Redesigning a minibinder against a Burkholderiales response regulator

The target is a response regulator from Burkholderiales: MAEAVAAPAAGGPRGLLLYIEDNPVNAILVQQLLAGWPDVEVVVAPTGGEGLVQARQLRPDLVLLDMNLPDMGGVDVLRKLRSEDATRGLRVIALSAATLQDDIDAAKAAGADAYWTKPIDFVQVLQGVEAALSGRIPGAQTQGQATPSVLMKAV

The starting minibinder is: SSDDKKLIKLLIKLLKAKEGESEEEVLEIVISELKDTISVNEKKLKKSSEKDEEGGGDDDARRKRILKVIKKLRRIVELLKELLRRHRRRSD

Predicted starting complex, target first:
Amino acid sequence: MAEAVAAPAAGGPRGLLLYIEDNPVNAILVQQLLAGWPDVEVVVAPTGGEGLVQARQLRPDLVLLDMNLPDMGGVDVLRKLRSEDATRGLRVIALSAATLQDDIDAAKAAGADAYWTKPIDFVQVLQGVEAALSGRIPGAQTQGQATPSVLMKAV
Amino acid sequence: SSDDKKLIKLLIKLLKAKEGESEEEVLEIVISELKDTISVNEKKLKKSSEKDEEGGGDDDARRKRILKVIKKLRRIVELLKELLRRHRRRSD
């Protein structure tokens, strides 16, 4: 709907992104790319286990999930997210250095909404995050928060 | 800038804690990963500017943001290279 496309200059994308990534270089690259959007908050979880905890607690608007994590396979994280009411509806984009179709298919079968390849593609990240966080959902109050920093202060 | 130096210290600290690697090994890894990512994205920007002359304002604004990030990452790479050179002079 045309209404779903917010007034682009004034609003910009807004929301909470959970990035499950153990490599701090990649975490900082994404944070730097998104820093131009003051209403986008990025929370980084360095393991799959911590990512699952944060997904339940924060109910982010978007999850970026590295498929290579030190404690769990990315497919296992996806399956757990999709198995629980609190996280089943989250939008999840898988990131991986793996380019084989079997890896892509496994991630999608486990519930990934998209699959991006590394090295991190700056255009793809900016476009993808903007699309995911600019499509405002009517009644967004039922899903929680407009900005994570405001929510975290209240807690 | 001071923000760049703060990011470098954070990267080194986090990678050393994660891997138990020496500061030299961490510097080499960070430099390599940043350079690879910069190179891939610069190449893609050159291709997009050649093909998308009709892209308009959104593509232009996005391109400018990406160039700003790449410029910052290049400064960080140069600072990391200097730290690596200093480390190599001091190591026994």

None of these binders has been made or tested; all structures and binding effects are predictions.

Step 1 introduces L34K/K72F, which sharply reduces predicted affinity for the target. In the starting binder, Leu34 rests against target Val25 and Leu29, while Lys72 hydrogen-bonds to target Gln32. The variant has no reliable bound model, so its contacts are unknown. Placing a charge against hydrophobic residues and removing a hydrogen bond could both be costly. The starting sequence remains the working design.

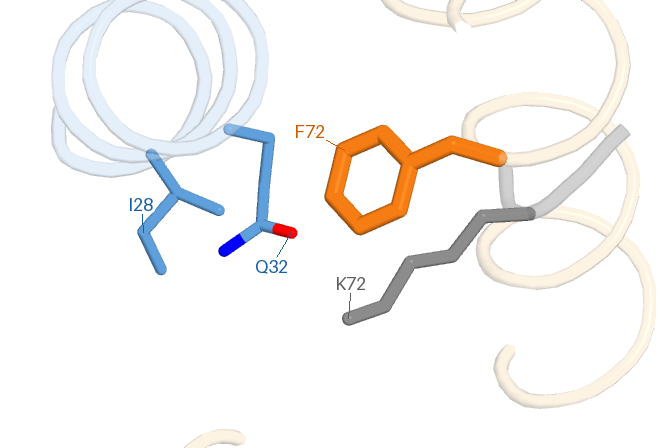
K72F is overlaid on the earlier pose near target Ile28 and Gln32, with the old side chain gray, the new one orange and target residues blue. The close-ups each come from a single predicted structure, whose polar contacts are dashed; a bond that most other predictions lack is treated as absent in the text.

In step 2, K72A/L73Y pushes predicted binding far downward, again without a dependable pose. Alanine cannot make Lys72's hydrogen bond to target Gln32, and tyrosine may fit poorly where the binder's Leu73 meets target Leu29 and Phe122. Neither substitution is kept.

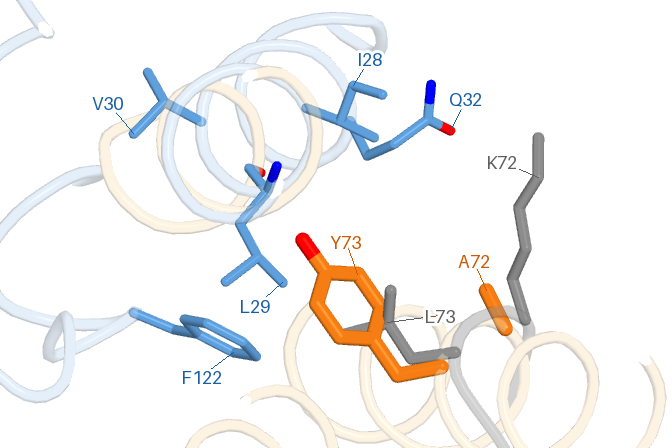
K72A/L73Y is overlaid on the earlier pose near target Leu29, Gln32 and Phe122.

Carrying T37F/I66Y in step 3, the binder is expected to be weaker than the working design. Both rings keep the old partners: target Leu29 and Phe122 for position 37, and target Phe122, Val123 and Leu126 for position 66. However, the binder shifts, picking up contacts elsewhere while its Glu33 loses a hydrogen bond to target Asn23. The added bulk may prevent the original seating, and the pair is dropped.

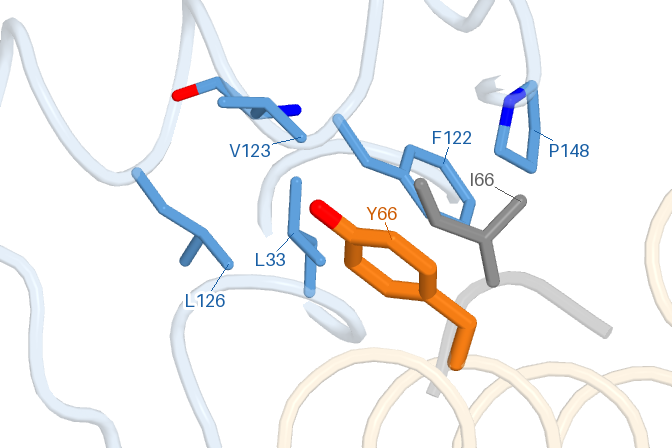
I66Y is shown with target Phe122, Val123 and Leu126.

The N41F/R62W mutant of step 4 looks like a setback in the predictions. The binder's Asn41 hydrogen-bonds to the target backbone at Ile120 and Phe122, which a phenylalanine side chain cannot do, although it touches target Leu29 and Phe122. Arg62 lies along target Val123, Leu126 and Gln127, whereas tryptophan finds no lasting partner. The binder shifts again, and both substitutions are discarded.

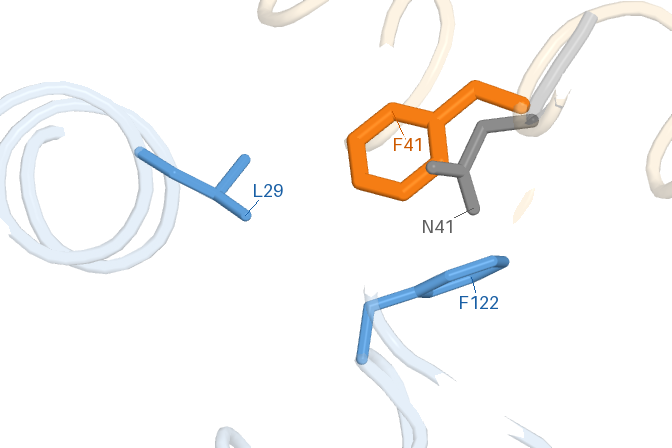
N41F appears near target Leu29 and Phe122, with the old binder overlaid on the new pose.

In step 5, the L7R/E33N substitutions reduce predicted affinity. The binder's Leu7 sits against target Ile28 and Gln32, but arginine only grazes target Gln31. Asn33, shorter than glutamate, loses the hydrogen bond to target Asn23 and most of the contact with Val25. Either loss could explain the result, and the working design stands.

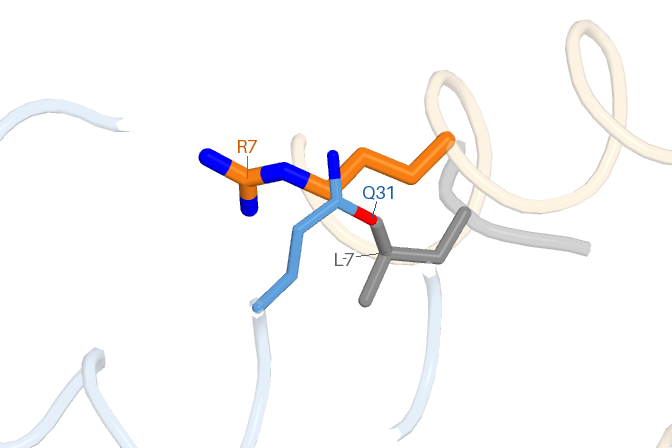
L7R appears near target Gln31, with the old binder overlaid on the new pose.

Step 6 tries K18L/I70W, which moves computed binding downward. Leucine trades Lys18's salt bridge with target Asp22 for contact with target Pro24. Tryptophan, despite its size, only brushes the target Phe122 that Ile70 packs against. A new salt bridge from binder Arg62 to target Glu130 apparently does not compensate, and the pair is left behind.

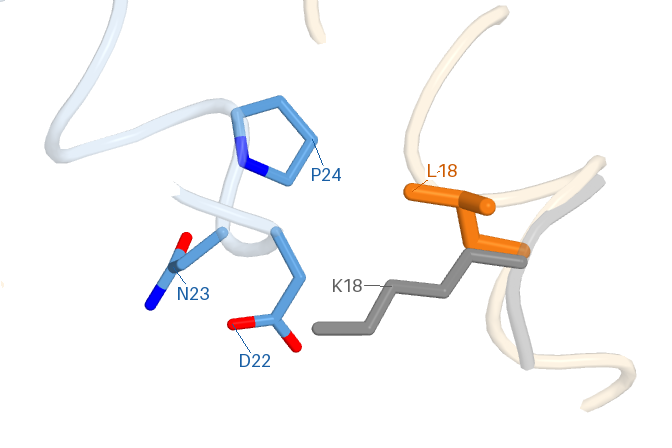
K18L is shown with target Asp22, Asn23 and Pro24.

With L11F/L73Y in step 7, the binder is predicted to be weaker than the working design. Phe11 retains target Val25 and Ile28 but loses Pro24, while Tyr73 retains target Leu29 but exchanges Phe122 for Gln32. Leucine may suit these hydrophobic surfaces better than a rigid ring does, and both leucines stay.

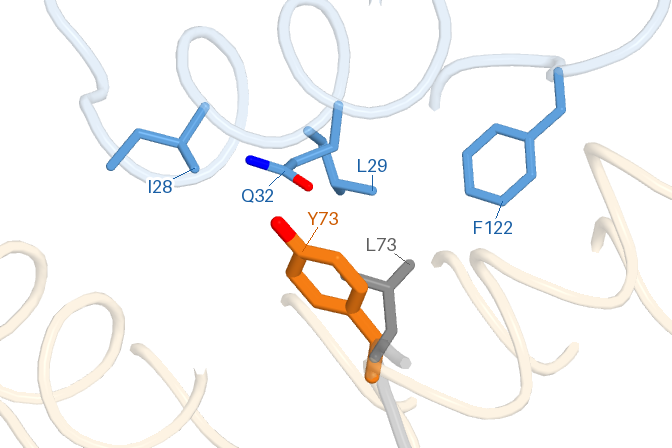
L73Y is shown with target Leu29, Gln32 and Phe122.

In step 8, the L14K/I66T mutant looks like an improvement in modelled binding. Lys14 touches target Pro24 as leucine did, and the smaller Thr66 keeps target Phe122 while releasing Val123 and Leu126. Elsewhere, binder Leu10 reaches target Ile28, Val40 reaches target Pro119, and Arg62 forms a salt bridge with target Glu130. Less bulk at position 66 may help the binder settle, though neither substitution is tried alone. This becomes the working design.

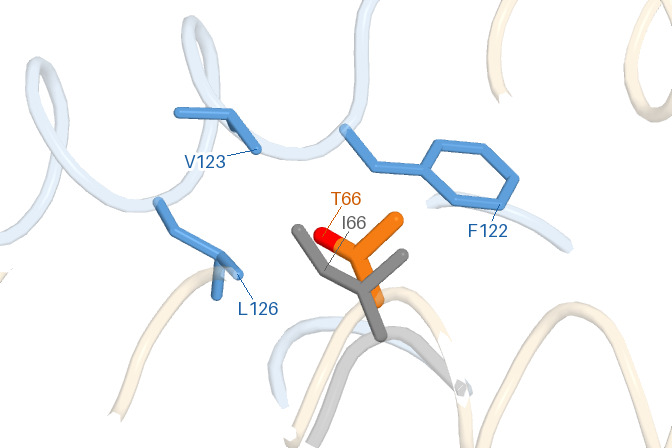
I66T is shown with target Phe122, Val123 and Leu126.

The L10M/D58K substitutions of step 9 are about neutral for predicted affinity. Methionine takes over leucine's contact with target Ile28. Lys58 makes a salt bridge to target Glu130 where aspartate had no steady partner. Ion pairs must compete with water, which may explain the lack of benefit. Neither is adopted.

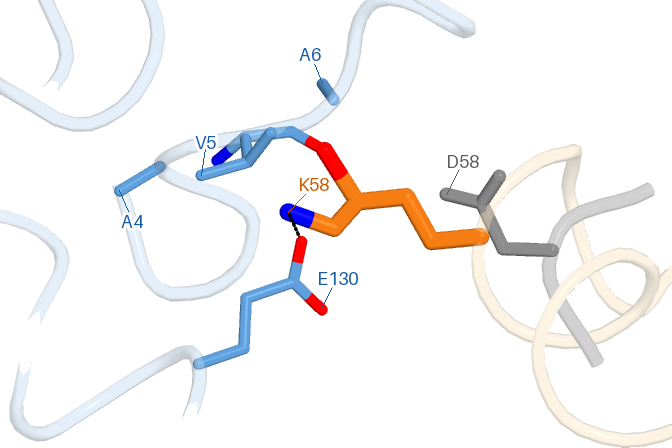
D58K is shown with target Glu130, Ala4, Val5 and Ala6.

In step 10, K14A/T37K drives predicted binding steeply downward, leaving no trustworthy pose. Alanine shortens the side chain that meets target Pro24, and lysine puts a charge where Thr37 meets target Leu29 and Phe122. As in step 1, lysine against hydrophobic surface is a plausible but unproven cause. The pair is rejected.

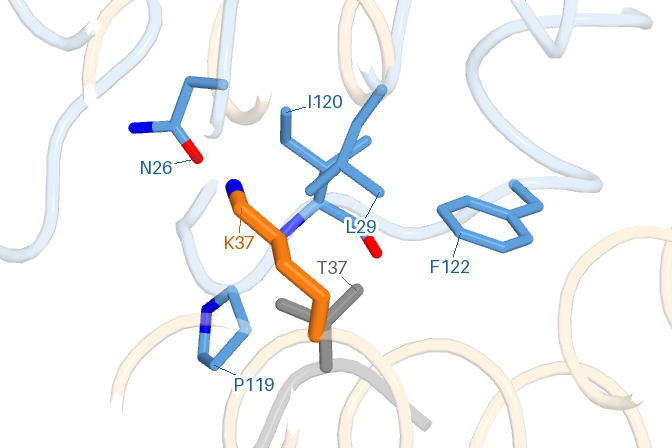
T37K is overlaid on the earlier pose near target Leu29, Ile120 and Phe122.

Carrying V40F/S48F in step 11, the binder is expected to be much like the working design. Phe40 extends valine's contact with target Pro119 to Ile120 and Asp121, and Phe48 reaches target Val123 where serine had no stable contact. The contacts do not explain why this extra packing brings no gain, and neither ring is kept.

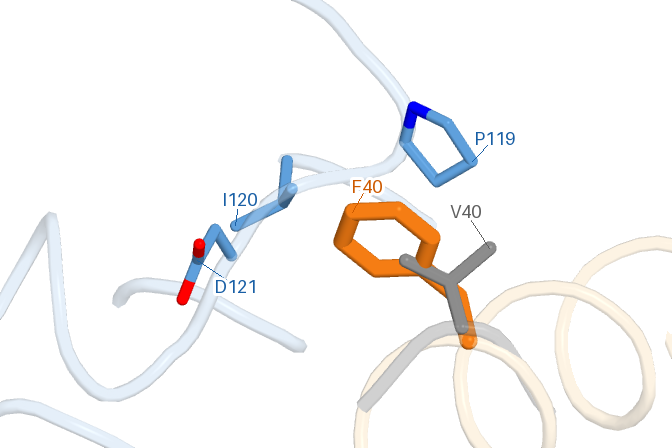
V40F is shown with target Pro119, Ile120 and Asp121.

The L7I/L15T mutant of step 12 looks like an advance in predicted binding. Ile7 keeps target Gln32 but gives up Ile28, and Thr15 only skims target Pro24, which leucine packed against. Binder Leu10 and Leu11 lose some packing too. Meanwhile, binder Lys18 gains contact with target Asn23, and Lys72 recovers its hydrogen bond to target Gln32, so the benefit may be indirect. Both substitutions enter the working design.

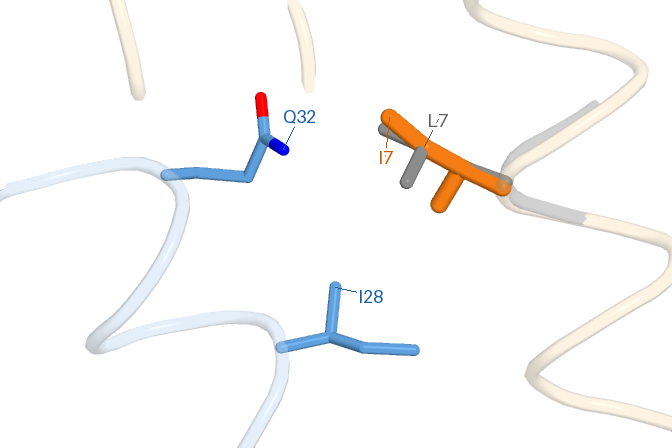
L7I is shown with target Ile28 and Gln32.

In step 13, the D58K/R65M substitutions leave predicted affinity essentially unchanged. Asp58 now lies near the similarly charged target Glu130, and lysine turns that into a salt bridge. Met65 keeps target Leu126 and adds Gly36 and Trp37, but forfeits arginine's hydrogen bonds to the target backbone at Gln32 and Leu33. Gains and losses may cancel, and the pair is set aside.

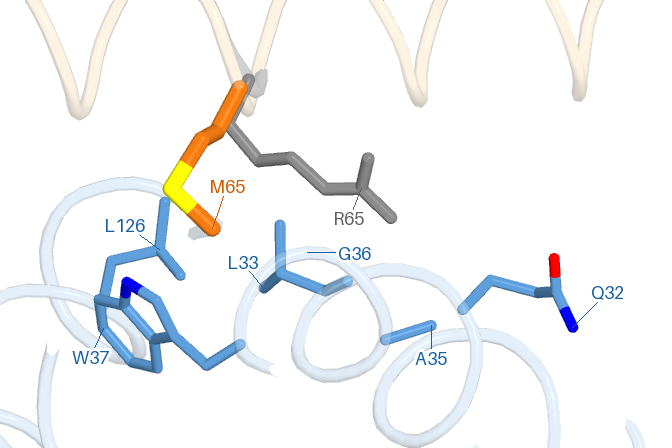
R65M is shown with target Gln32, Leu33, Gly36 and Trp37.

Step 14 combines V40F/R65M, which moves computed binding in no clear direction. Phe40 adds target Asp121 to valine's contact with Pro119, while Met65 again swaps backbone hydrogen bonds for packing. Neither substitution shows a benefit in either of its pairings, so the working design is unchanged.

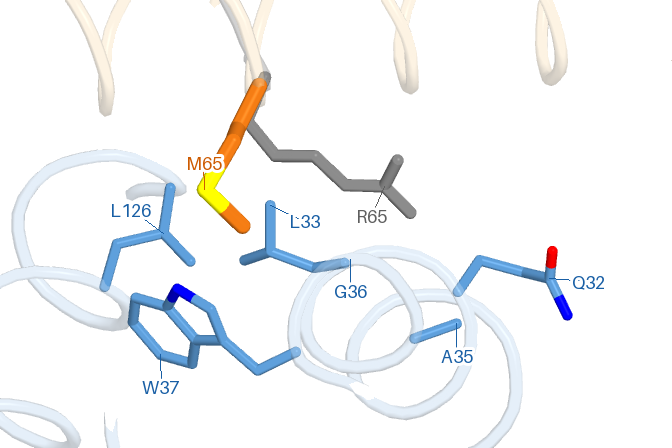
R65M is shown with target Gly36, Trp37 and Leu126.

With L34V/V69A in step 15, the binder is predicted to be far weaker than the working design. Val34 hardly reaches leucine's partner, target Val25. Ala69 keeps target Phe122 but loses Gln32 and Leu33, and binder Arg65 loses its hydrogen bonds to the backbone of those same two residues. Shortening both side chains probably leaves the hydrophobic center underfilled. Both substitutions are dropped.

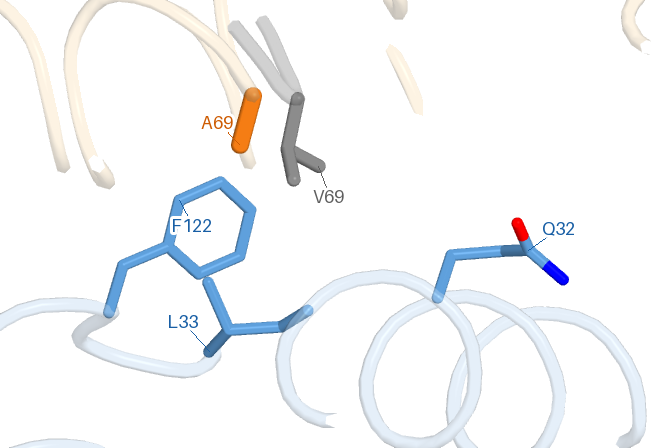
V69A is shown with target Gln32, Leu33 and Phe122.

In step 16, the D36E/R62I mutant looks like a wash in the predictions. Glu36 reaches target Pro119, unlike aspartate, but binder Val40 loses that contact. Ile62 keeps target Leu126 and Gln127 and adds Val123, at the cost of the salt bridge to Glu130. These exchanges may balance, and neither is carried forward.

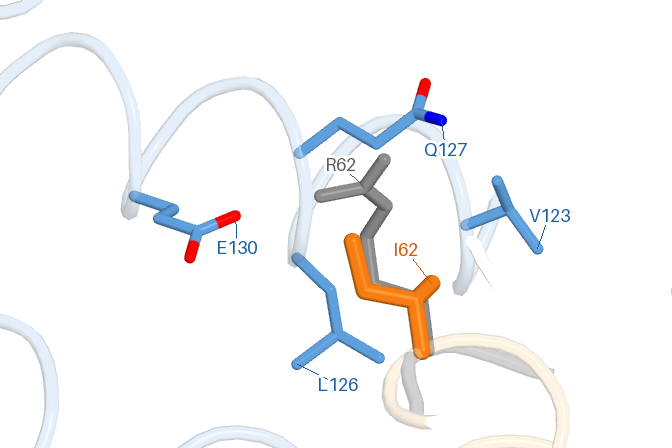
R62I is shown with target Val123, Leu126, Gln127 and Glu130.

The best design overall comes from step 12 and carries L7I/L14K/L15T/I66T. It is predicted to bind better than the start, with a confidently modelled interface.

Its sequence is: SSDDKKIIKLLIKKTKAKEGESEEEVLEIVISELKDTISVNEKKLKKSSEKDEEGGGDDDARRKRTLKVIKKLRRIVELLKELLRRHRRRSD

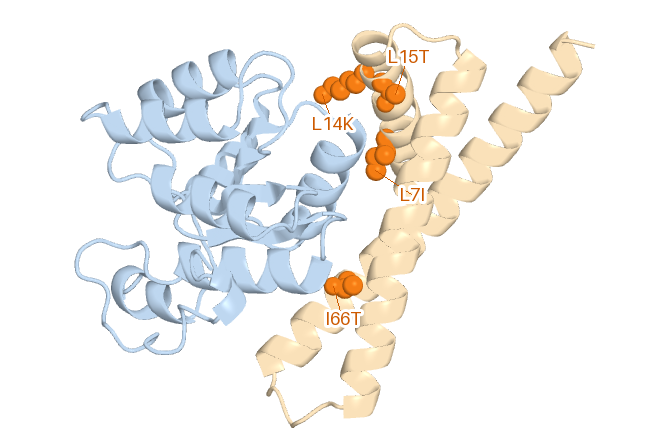
The final complex shows the target in pale blue and the binder in pale orange, with side chains that differ from the start as orange spheres.

Against this target, the predictions favor modestly sized, nonaromatic side chains over the hydrophobic surface formed by its Val25, Ile28, Leu29, Leu33 and Phe122. The binder supplies these through Leu11, Val30, Leu34, Thr37, Thr66, Val69, Ile70 and Leu73. Ile7 with Thr15, and Lys14 with Thr66, are favored as pairs, with their individual contributions unresolved.

Around that center, the favored design has polar side chains with matched partners. Binder Lys18, Lys44 and Arg62 form salt bridges with target Asp22, Asp121 and Glu130, respectively. Binder Glu33 and Lys72 hydrogen-bond to target Asn23 and Gln32, while binder Asn41 and Arg65 hold the target backbone.

Although all the evidence comes from paired substitutions, the predictions argue against lysine at binder positions 34 or 37, aromatic rings in the center or in place of Asn41, shrinking positions 34 and 69 together, and giving up the polar contacts of Lys18, Glu33 or Lys72. Extra packing or another salt bridge at the rim brings no clear predicted gain.